Binder mutations on a tryptophan-rich face of an SseB N-terminal domain

The surface covered here is a strip of β-strand flanked by loops and the edge of a helix. Tryptophans give it broad, greasy patches, while acidic and basic side chains around them add charge of both signs. The target is an SseB protein N-terminal domain-containing protein from Micrococcales, and the binder is a small helical protein of 83 residues. Every structure and every binding outcome below is a computer prediction, and none has been tested in the laboratory.

Target sequence: MPQQTVTHPADLPTVVAGPSAAQAAFDPAATPEEELERQLRAYVELGFPALLGTDEAGLRALVEPLRAELPPAGAPTSVPPGDHVFLVLVLALERPGDAVPALRLGRRSGVSVIDDDELATYRPVVDAPDRSAYLLRDVDTGSRFLSVTPEDAVAEIRAEGRRPLTVAEGLALVVLRPDMLRPGRCFSLAGSRTGTNQRVPAVWISERRPKLGWCWDRNPHTWLGTASAAL
Starting binder sequence: RTIKELVSDEFLKALKNSLEAKEKGEKPSKEAYAFLLKAYKTYTMDELHEVARYLKKQAKEGPDKELYKKLYQIYGEVFNSLS

On the target, strand residues W204, W214, C215 and W216 form the greasy center, with R199, S206 and K211 among them. D115, D117 and E118 make an acidic edge, and the loop from R218 to H221 borders the other side. In the starting design, binder helix 3 crosses the center: M45 packs on W204, C215, H221 and W223, H49 packs on W204 and W214 and hydrogen-bonds to W214, and K56 forms salt bridges with D115 and E118. Helix 4 brings Y72 to E118 and R199, Y75 to W216 and N80 to Q198.

The first design carries T44S, in the loop just before binder helix 3. It is a better predicted binder than the starting design and becomes the parent. Neither the threonine nor the serine makes a steady contact with the target. What changes lies at the end of helix 4 and beyond: the backbone of F79 and the side chain of S83 now hydrogen-bond to target N219, and N80 to D217. How so small a mutation at position 44 would produce these gains is not clear from the contacts.

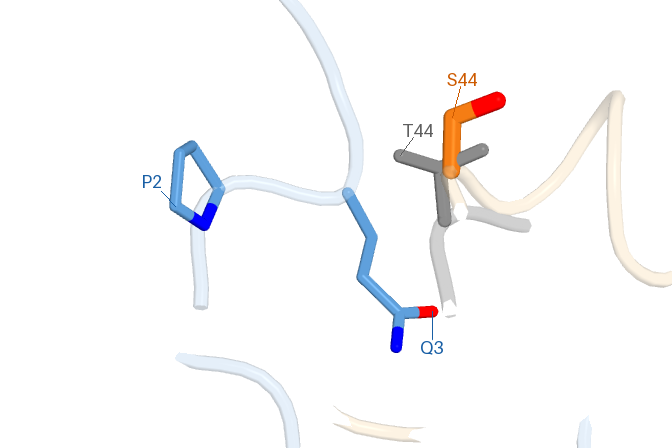
T44S in the binder, with the old side chain gray, the new one orange and target residues P2 and Q3 blue. Only one of the repeated predictions is pictured each time, with dashes for its possible hydrogen bonds; the text follows the consensus of the predictions, so the two can differ.

The next design combines M45Q and K56W, both on helix 3. It is a poorer predicted binder, so the T44S parent stays. In the parent, M45 lies against target W204, C215, H221 and W223, while K56 pairs with acidic D115 and E118. The model places neither new side chain reliably. Glutamine is more polar than methionine, and tryptophan lacks lysine's charge, so both mutations plausibly hurt, but the pair cannot show how much each contributes.

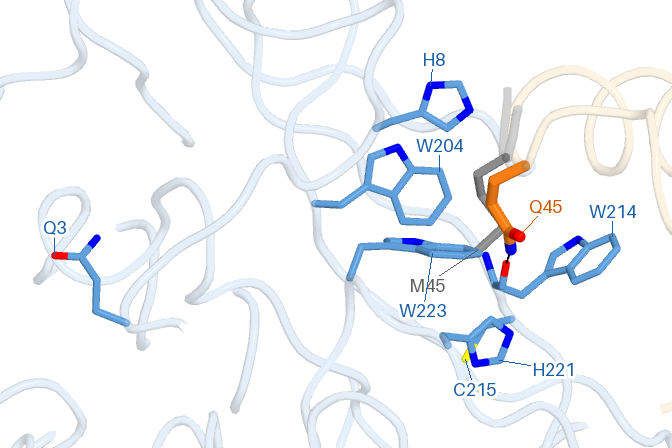
M45Q beside target residues W204, W214, C215, H221 and W223, with Q3 and H8 nearby.

R1K changes the binder's first residue, and predicted binding stays about the same; the parent is kept. Position 1 makes no steady contact before or after, and both side chains are positively charged. The pose does shift. Y40 gains packing on target W216 and L48 on W214, while the backbone of G76 loses its hydrogen bond to W216 and N80 its packing there. The backbone of F79 exchanges N219 for Q198. These gains and losses appear roughly to cancel.

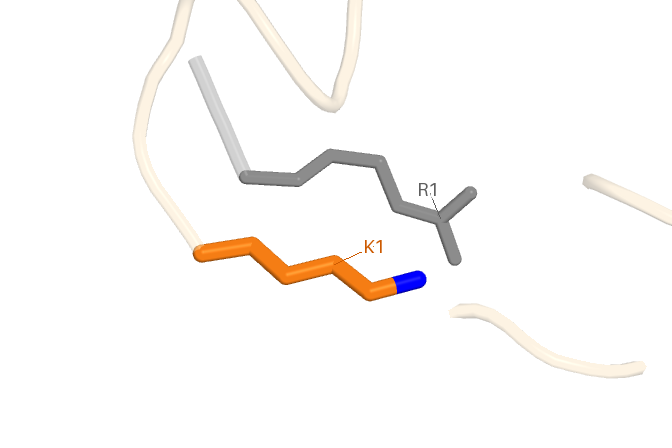
R1K at the start of the binder, where no target residue is close enough to be drawn.

With K56Y, a tyrosine replaces the helix 3 lysine at the target's acidic edge. Computed binding goes down by a large margin, and the parent is unchanged. K56 makes salt bridges with D115 and E118; the tyrosine has no trustworthy placement. The likely reason is charge: tyrosine is normally neutral and cannot replace a salt bridge to an acid.

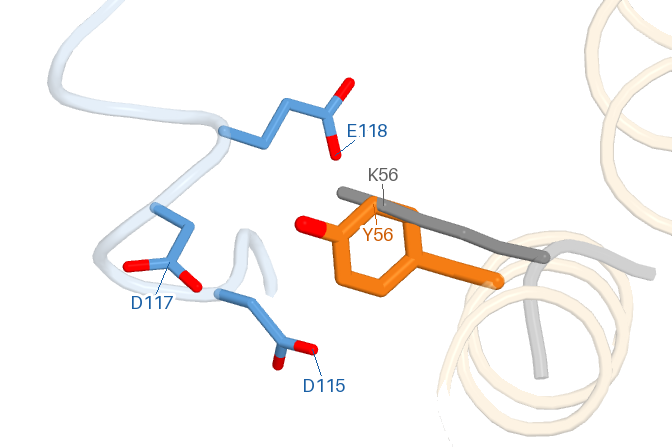
K56Y facing the acidic target residues D115, D117 and E118.

K56Q tests the same position with a side chain that is polar but uncharged. This design, too, is predicted to bind less well than the parent, which remains in place. Glutamine could still hydrogen-bond in principle, yet the model gives it no dependable position near D115 and E118. Polarity alone therefore seems a poor substitute for lysine's positive charge.

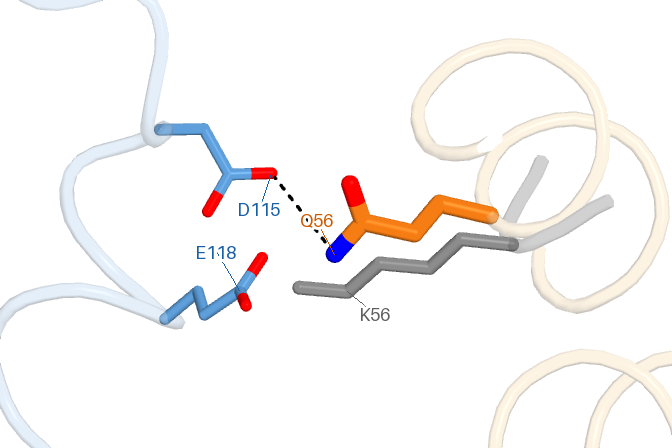
K56Q in place of the lysine that faces target residues D115 and E118.

H49F swaps one ring for another in the middle of helix 3. The mutation is predicted to impair binding severely, and the parent stands. H49 does two jobs: it packs on target V113, W204, G213 and W214, and its side chain hydrogen-bonds to both the backbone and the side chain of W214. Phenylalanine is aromatic but cannot form those side-chain hydrogen bonds, which probably accounts for much of the loss. Its own placement is uncertain.

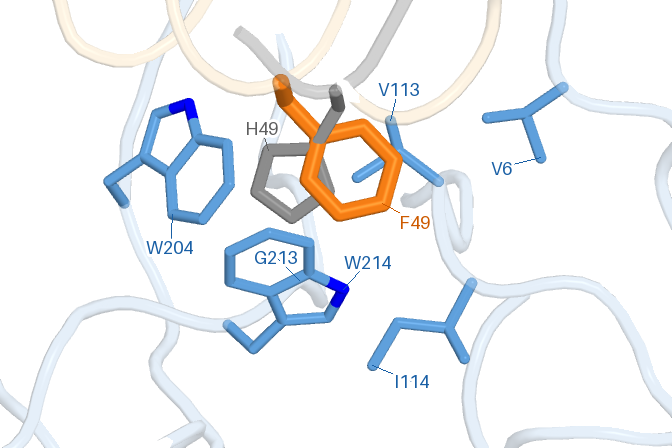
H49F among target residues V6, V113, I114, W204, G213 and W214.

Another design joins H49K on helix 3 with N80G near the end of helix 4. It is a far poorer predicted binder and is not carried forward. H49 has the packing and hydrogen bonds just described. N80 in the parent packs on target Q198, W216 and R218, and hydrogen-bonds to D217 and to the backbones of D217 and R218. Glycine has no side chain with which to keep any of this, and lysine lacks histidine's ring. Neither replacement is confidently placed, and the two effects cannot be separated.

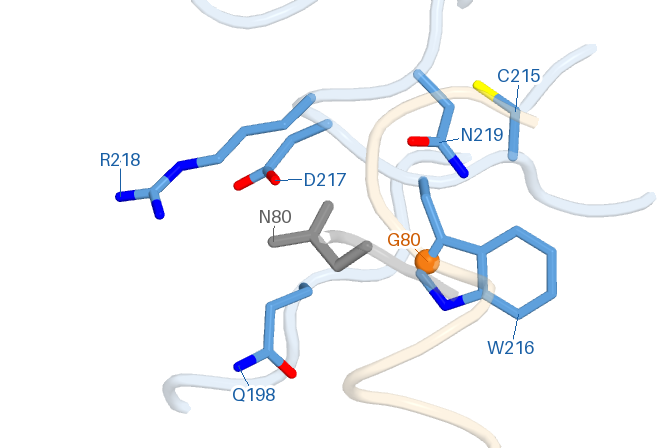
N80G laid onto the earlier design's pose, near target residues Q198, C215, W216, D217, R218 and N219.

M45E and Y75S come together in the next design, on helices 3 and 4. Predicted binding is worse, and the parent holds. M45 packs on W204, C215, H221 and W223, and Y75 on W216, so both mutations put small or charged groups where larger, greasier ones met the target's aromatic surface. That mismatch is a reasonable explanation for the pair. Neither new residue has a reliable pose, and the blame cannot be divided.

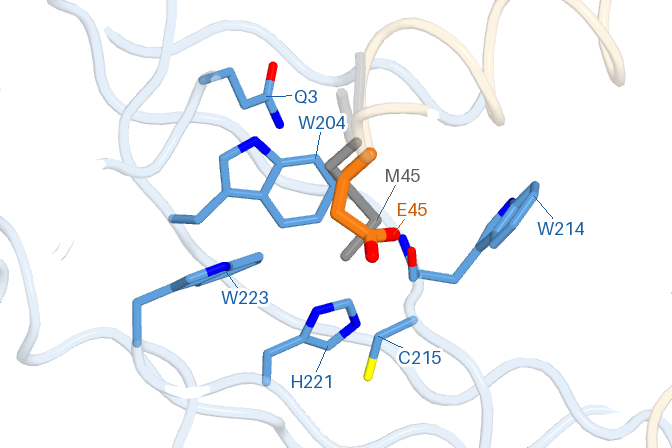
M45E beside target residues W204, W214, C215, H221 and W223, with Q3 nearby.

K56E returns to the acidic edge and reverses the charge of the binder's side chain. It is a poorer predicted binder than the parent, which is retained. Where lysine forms salt bridges with D115 and E118, glutamate would bring a third negative charge, and repulsion is the natural inference. The model does not settle on a position for it.

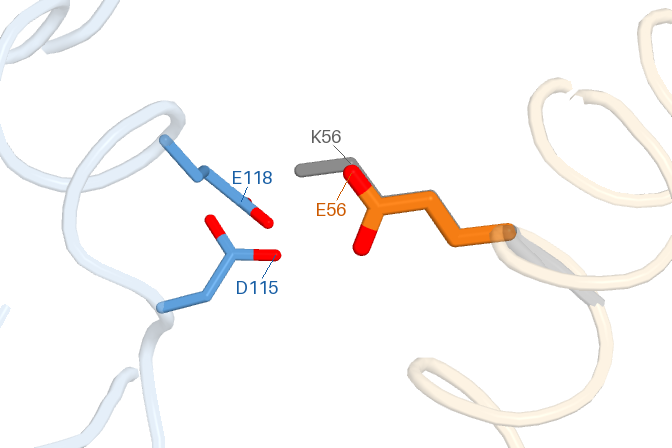
K56E laid onto the earlier design's pose, opposite target residues D115 and E118.

Y72K, on the side of helix 4, is likewise predicted to impair binding, and the parent does not change. Y72 hydrogen-bonds to target E118. A lysine could in principle pair with that acid, but the model gives it no confident placement there. Target R199 is also close by, and one possible cost is putting a second positive charge near it.

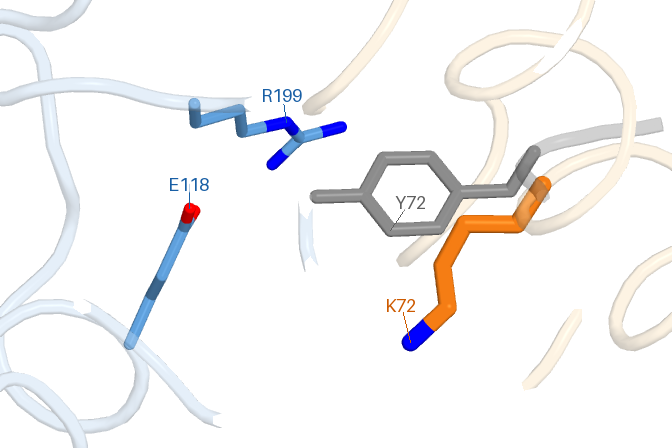
Y72K between target residues E118 and R199.

The next design makes two changes near the binder's C-terminus: N80S on helix 4 and L82F in the loop after it. It is a far better predicted binder and becomes the new parent. S80 gives up asparagine's hydrogen bonds and keeps only a slight contact with R218. F82, by contrast, packs on target N219 and P220, where L82 made only marginal contact with N219, and its backbone hydrogen-bonds with that of R218. The pose also shifts: Y40 trades packing on N219 for packing on W216 and a backbone hydrogen bond to N219, and the backbone of Y72 reaches R199, while backbone hydrogen bonds from G76 and F79 are lost. The larger aromatic side chain at 82 may help, but the mutations were not tried apart.

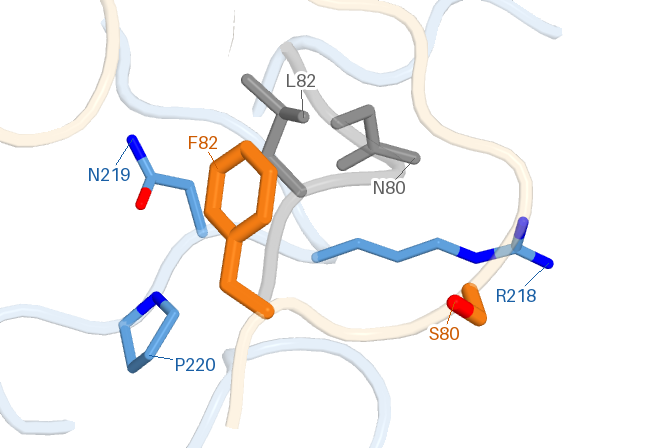
N80S and L82F with the old binder laid onto the new pose, near target residues R218, N219 and P220.

G76L puts a large side chain where helix 4 has none. Computed binding falls steeply, so the N80S and L82F parent remains. G76 only skims target Q198 and W216; L76 packs on R199. The pose shifts, bringing a hydrogen bond from D46 to W204 and a salt bridge from K56 to D117, but L48 loses its packing on W216 and the backbone of Y72 its hydrogen bond to R199. A greasy side chain against a charged arginine is probably a poor match, despite the added contact.

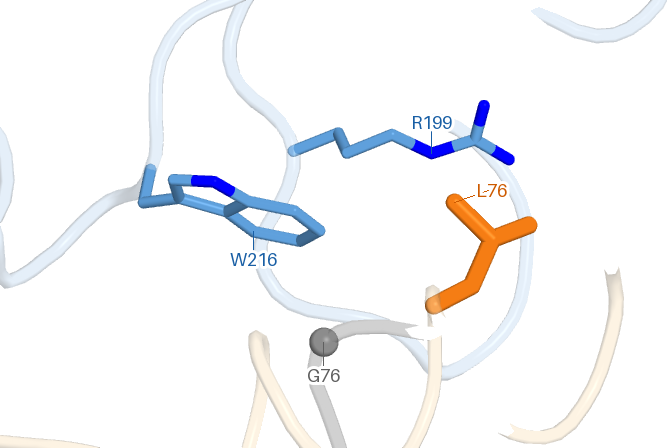
G76L with the old binder laid onto the new pose, near target residues R199 and W216.

In Q73K, a lysine replaces a helix 4 glutamine at the rim of the interface. This is a much poorer predicted binder, and the parent is kept. Q73 has only a glancing contact with target N197, and the lysine is not placed with confidence. So little contact is at stake that the size of the predicted loss remains unexplained.

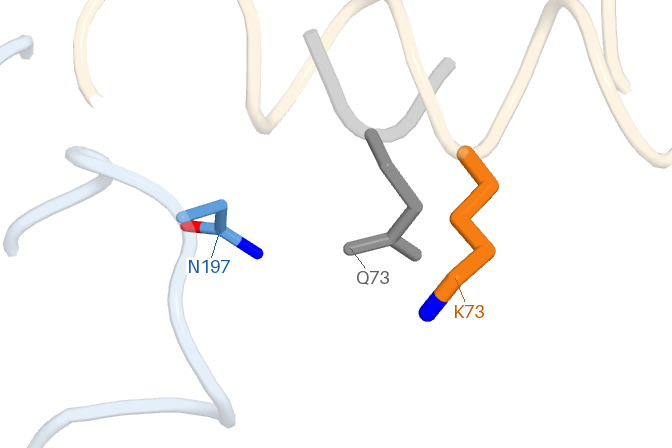
Q73K near target residue N197.

S81Q lengthens a side chain at the end of helix 4. Predicted binding drops sharply, leaving the parent as it was. S81 sits lightly against target T149, E151, D152 and R218, whereas Q81 makes no steady contact at all. Elsewhere, the backbone of Y40 loses its hydrogen bond to N219. The longer side chain may be harder to accommodate, but these modest losses do not fully explain so large a fall.

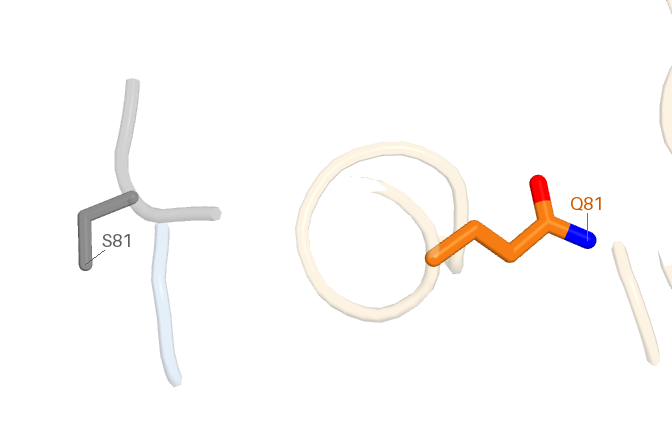
S81Q with the old binder laid onto the new pose, where no target residue is close enough to be drawn.

M45V and F82W are tried together, one on helix 3 and one in the C-terminal loop. The design is a far poorer predicted binder, and the parent survives. M45 packs on target W204, C215 and W223; valine is greasy too, but shorter. F82 packs on N219 and P220, and tryptophan is bulkier. Size could therefore matter at either site. Neither new side chain is reliably posed, and the pair leaves their shares unknown.

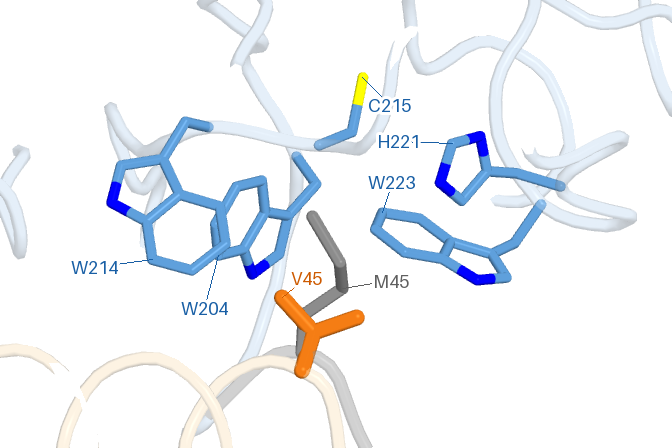
M45V beside target residues W204, W214, C215, H221 and W223.

E77T replaces a charged helix 4 residue with a smaller, neutral one. It is predicted to weaken binding greatly, and the parent is not replaced. E77 lightly touches target Q198; T77 does the same and grazes W216 as well, while Y72 gains packing on E118. On contacts alone this looks no worse, so the listed interactions offer no explanation.

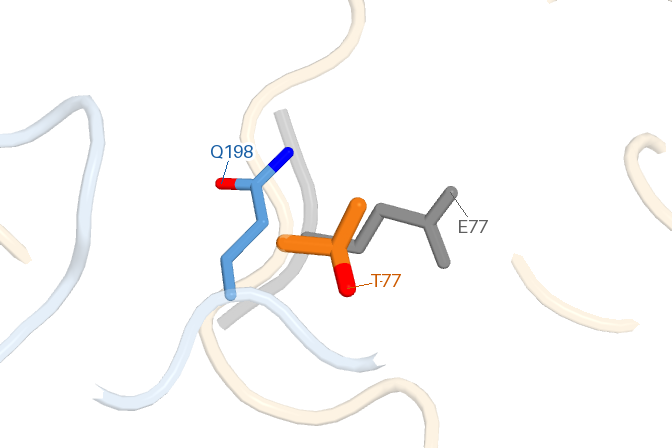
E77T near target residue Q198.

Y75E exchanges an aromatic helix 4 residue for an acidic one. Computed binding is far worse, and the parent stays. Y75 packs on target W214 and W216, and its backbone hydrogen-bonds to R199. E75 forms a salt bridge with R199 instead. The pose shifts, with new contacts from K60 to D115, Y72 to E118 and the backbone of G76 to that of Q198, but D46 loses its salt bridge with K211. The new charge pairing apparently does not repay the loss of aromatic packing on the tryptophans.

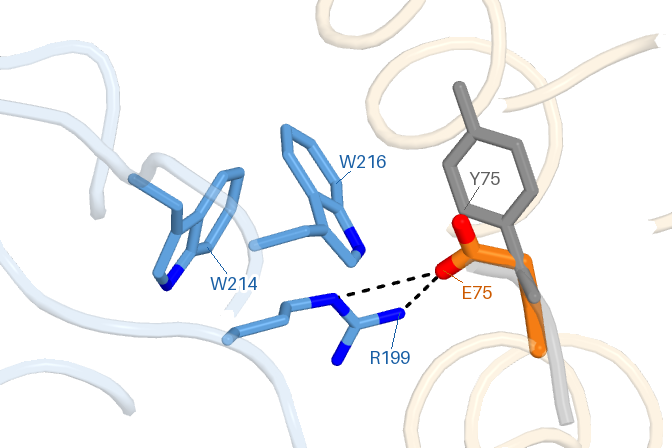
Y75E near target residues R199, W214 and W216.

G76D places a short acidic side chain on helix 4, at the position where leucine was tried. It is a better predicted binder than the parent and takes its place. G76 barely meets Q198 and W216, whereas D76 forms a salt bridge with target R199 and a hydrogen bond to W216. Opposite charges meeting at R199 are the likely benefit. The pose shifts as well: D46 gains a hydrogen bond to W204 and Y72 one to R199, while K56 loses its salt bridge with E118, and Y40 packs on N219 instead of W216 and gives up its backbone hydrogen bond to N219.

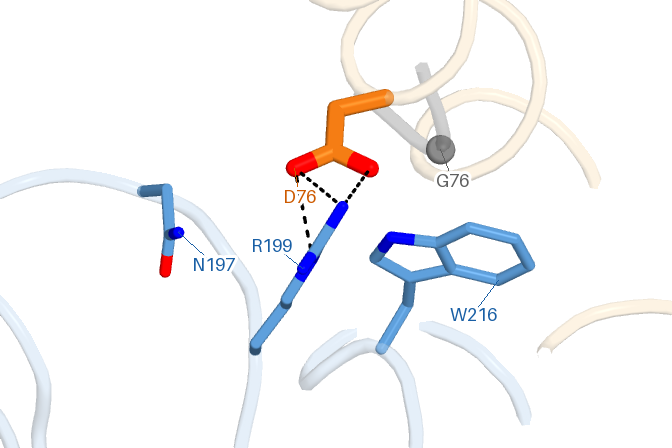
G76D near target residues N197, R199 and W216.

This last parent is the best design overall, predicted to bind far better than the starting one. It carries T44S, G76D, N80S and L82F.

Best binder sequence: RTIKELVSDEFLKALKNSLEAKEKGEKPSKEAYAFLLKAYKTYSMDELHEVARYLKKQAKEGPDKELYKKLYQIYDEVFSSFS

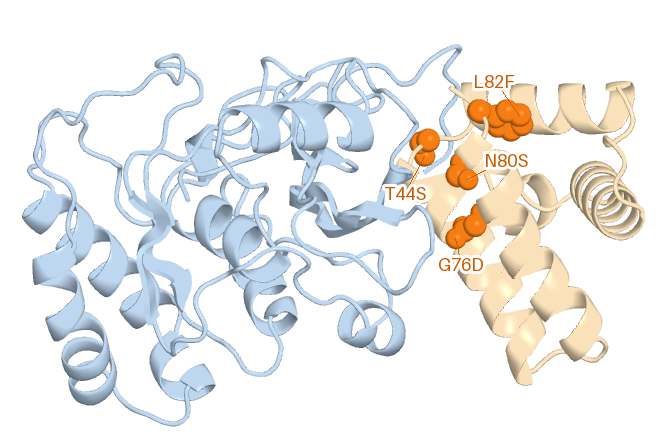
The whole complex, with the target pale blue, the binder pale orange and the side chains that differ from the starting design shown as orange spheres.

Taken together, the predictions favor a binder that matches greasy surface with greasy side chains and each charged edge with its opposite. Helix 3 carries much of the interface. At 45, methionine covers W204, C215 and W223; glutamine, glutamate and valine all appear in poorer designs, but always beside another mutation, so the preference is only suggested. At 49, histidine both packs and hydrogen-bonds at W214. Phenylalanine alone is far worse, and lysine fares badly in a pair. At 56, a positive charge suits the acidic edge of D115, D117 and E118: tyrosine, glutamine and glutamate each lower predicted binding on their own.

On helix 4, the predictions favor an aromatic residue at 75 against W216, and tyrosine over lysine at 72. Position 76 rewards aspartate, which can pair with R199, and penalizes leucine. Serine at 80 with phenylalanine at 82 is a strong combination whose parts remain unseparated. Positions 73, 77 and 81 touch the target only lightly, yet the single mutations tried there are all predicted to be costly, so a weak contact is no guarantee that a residue can be changed freely. The things to avoid are negative charge facing the acidic edge, loss of aromatic packing on the tryptophans, and a greasy side chain set against R199.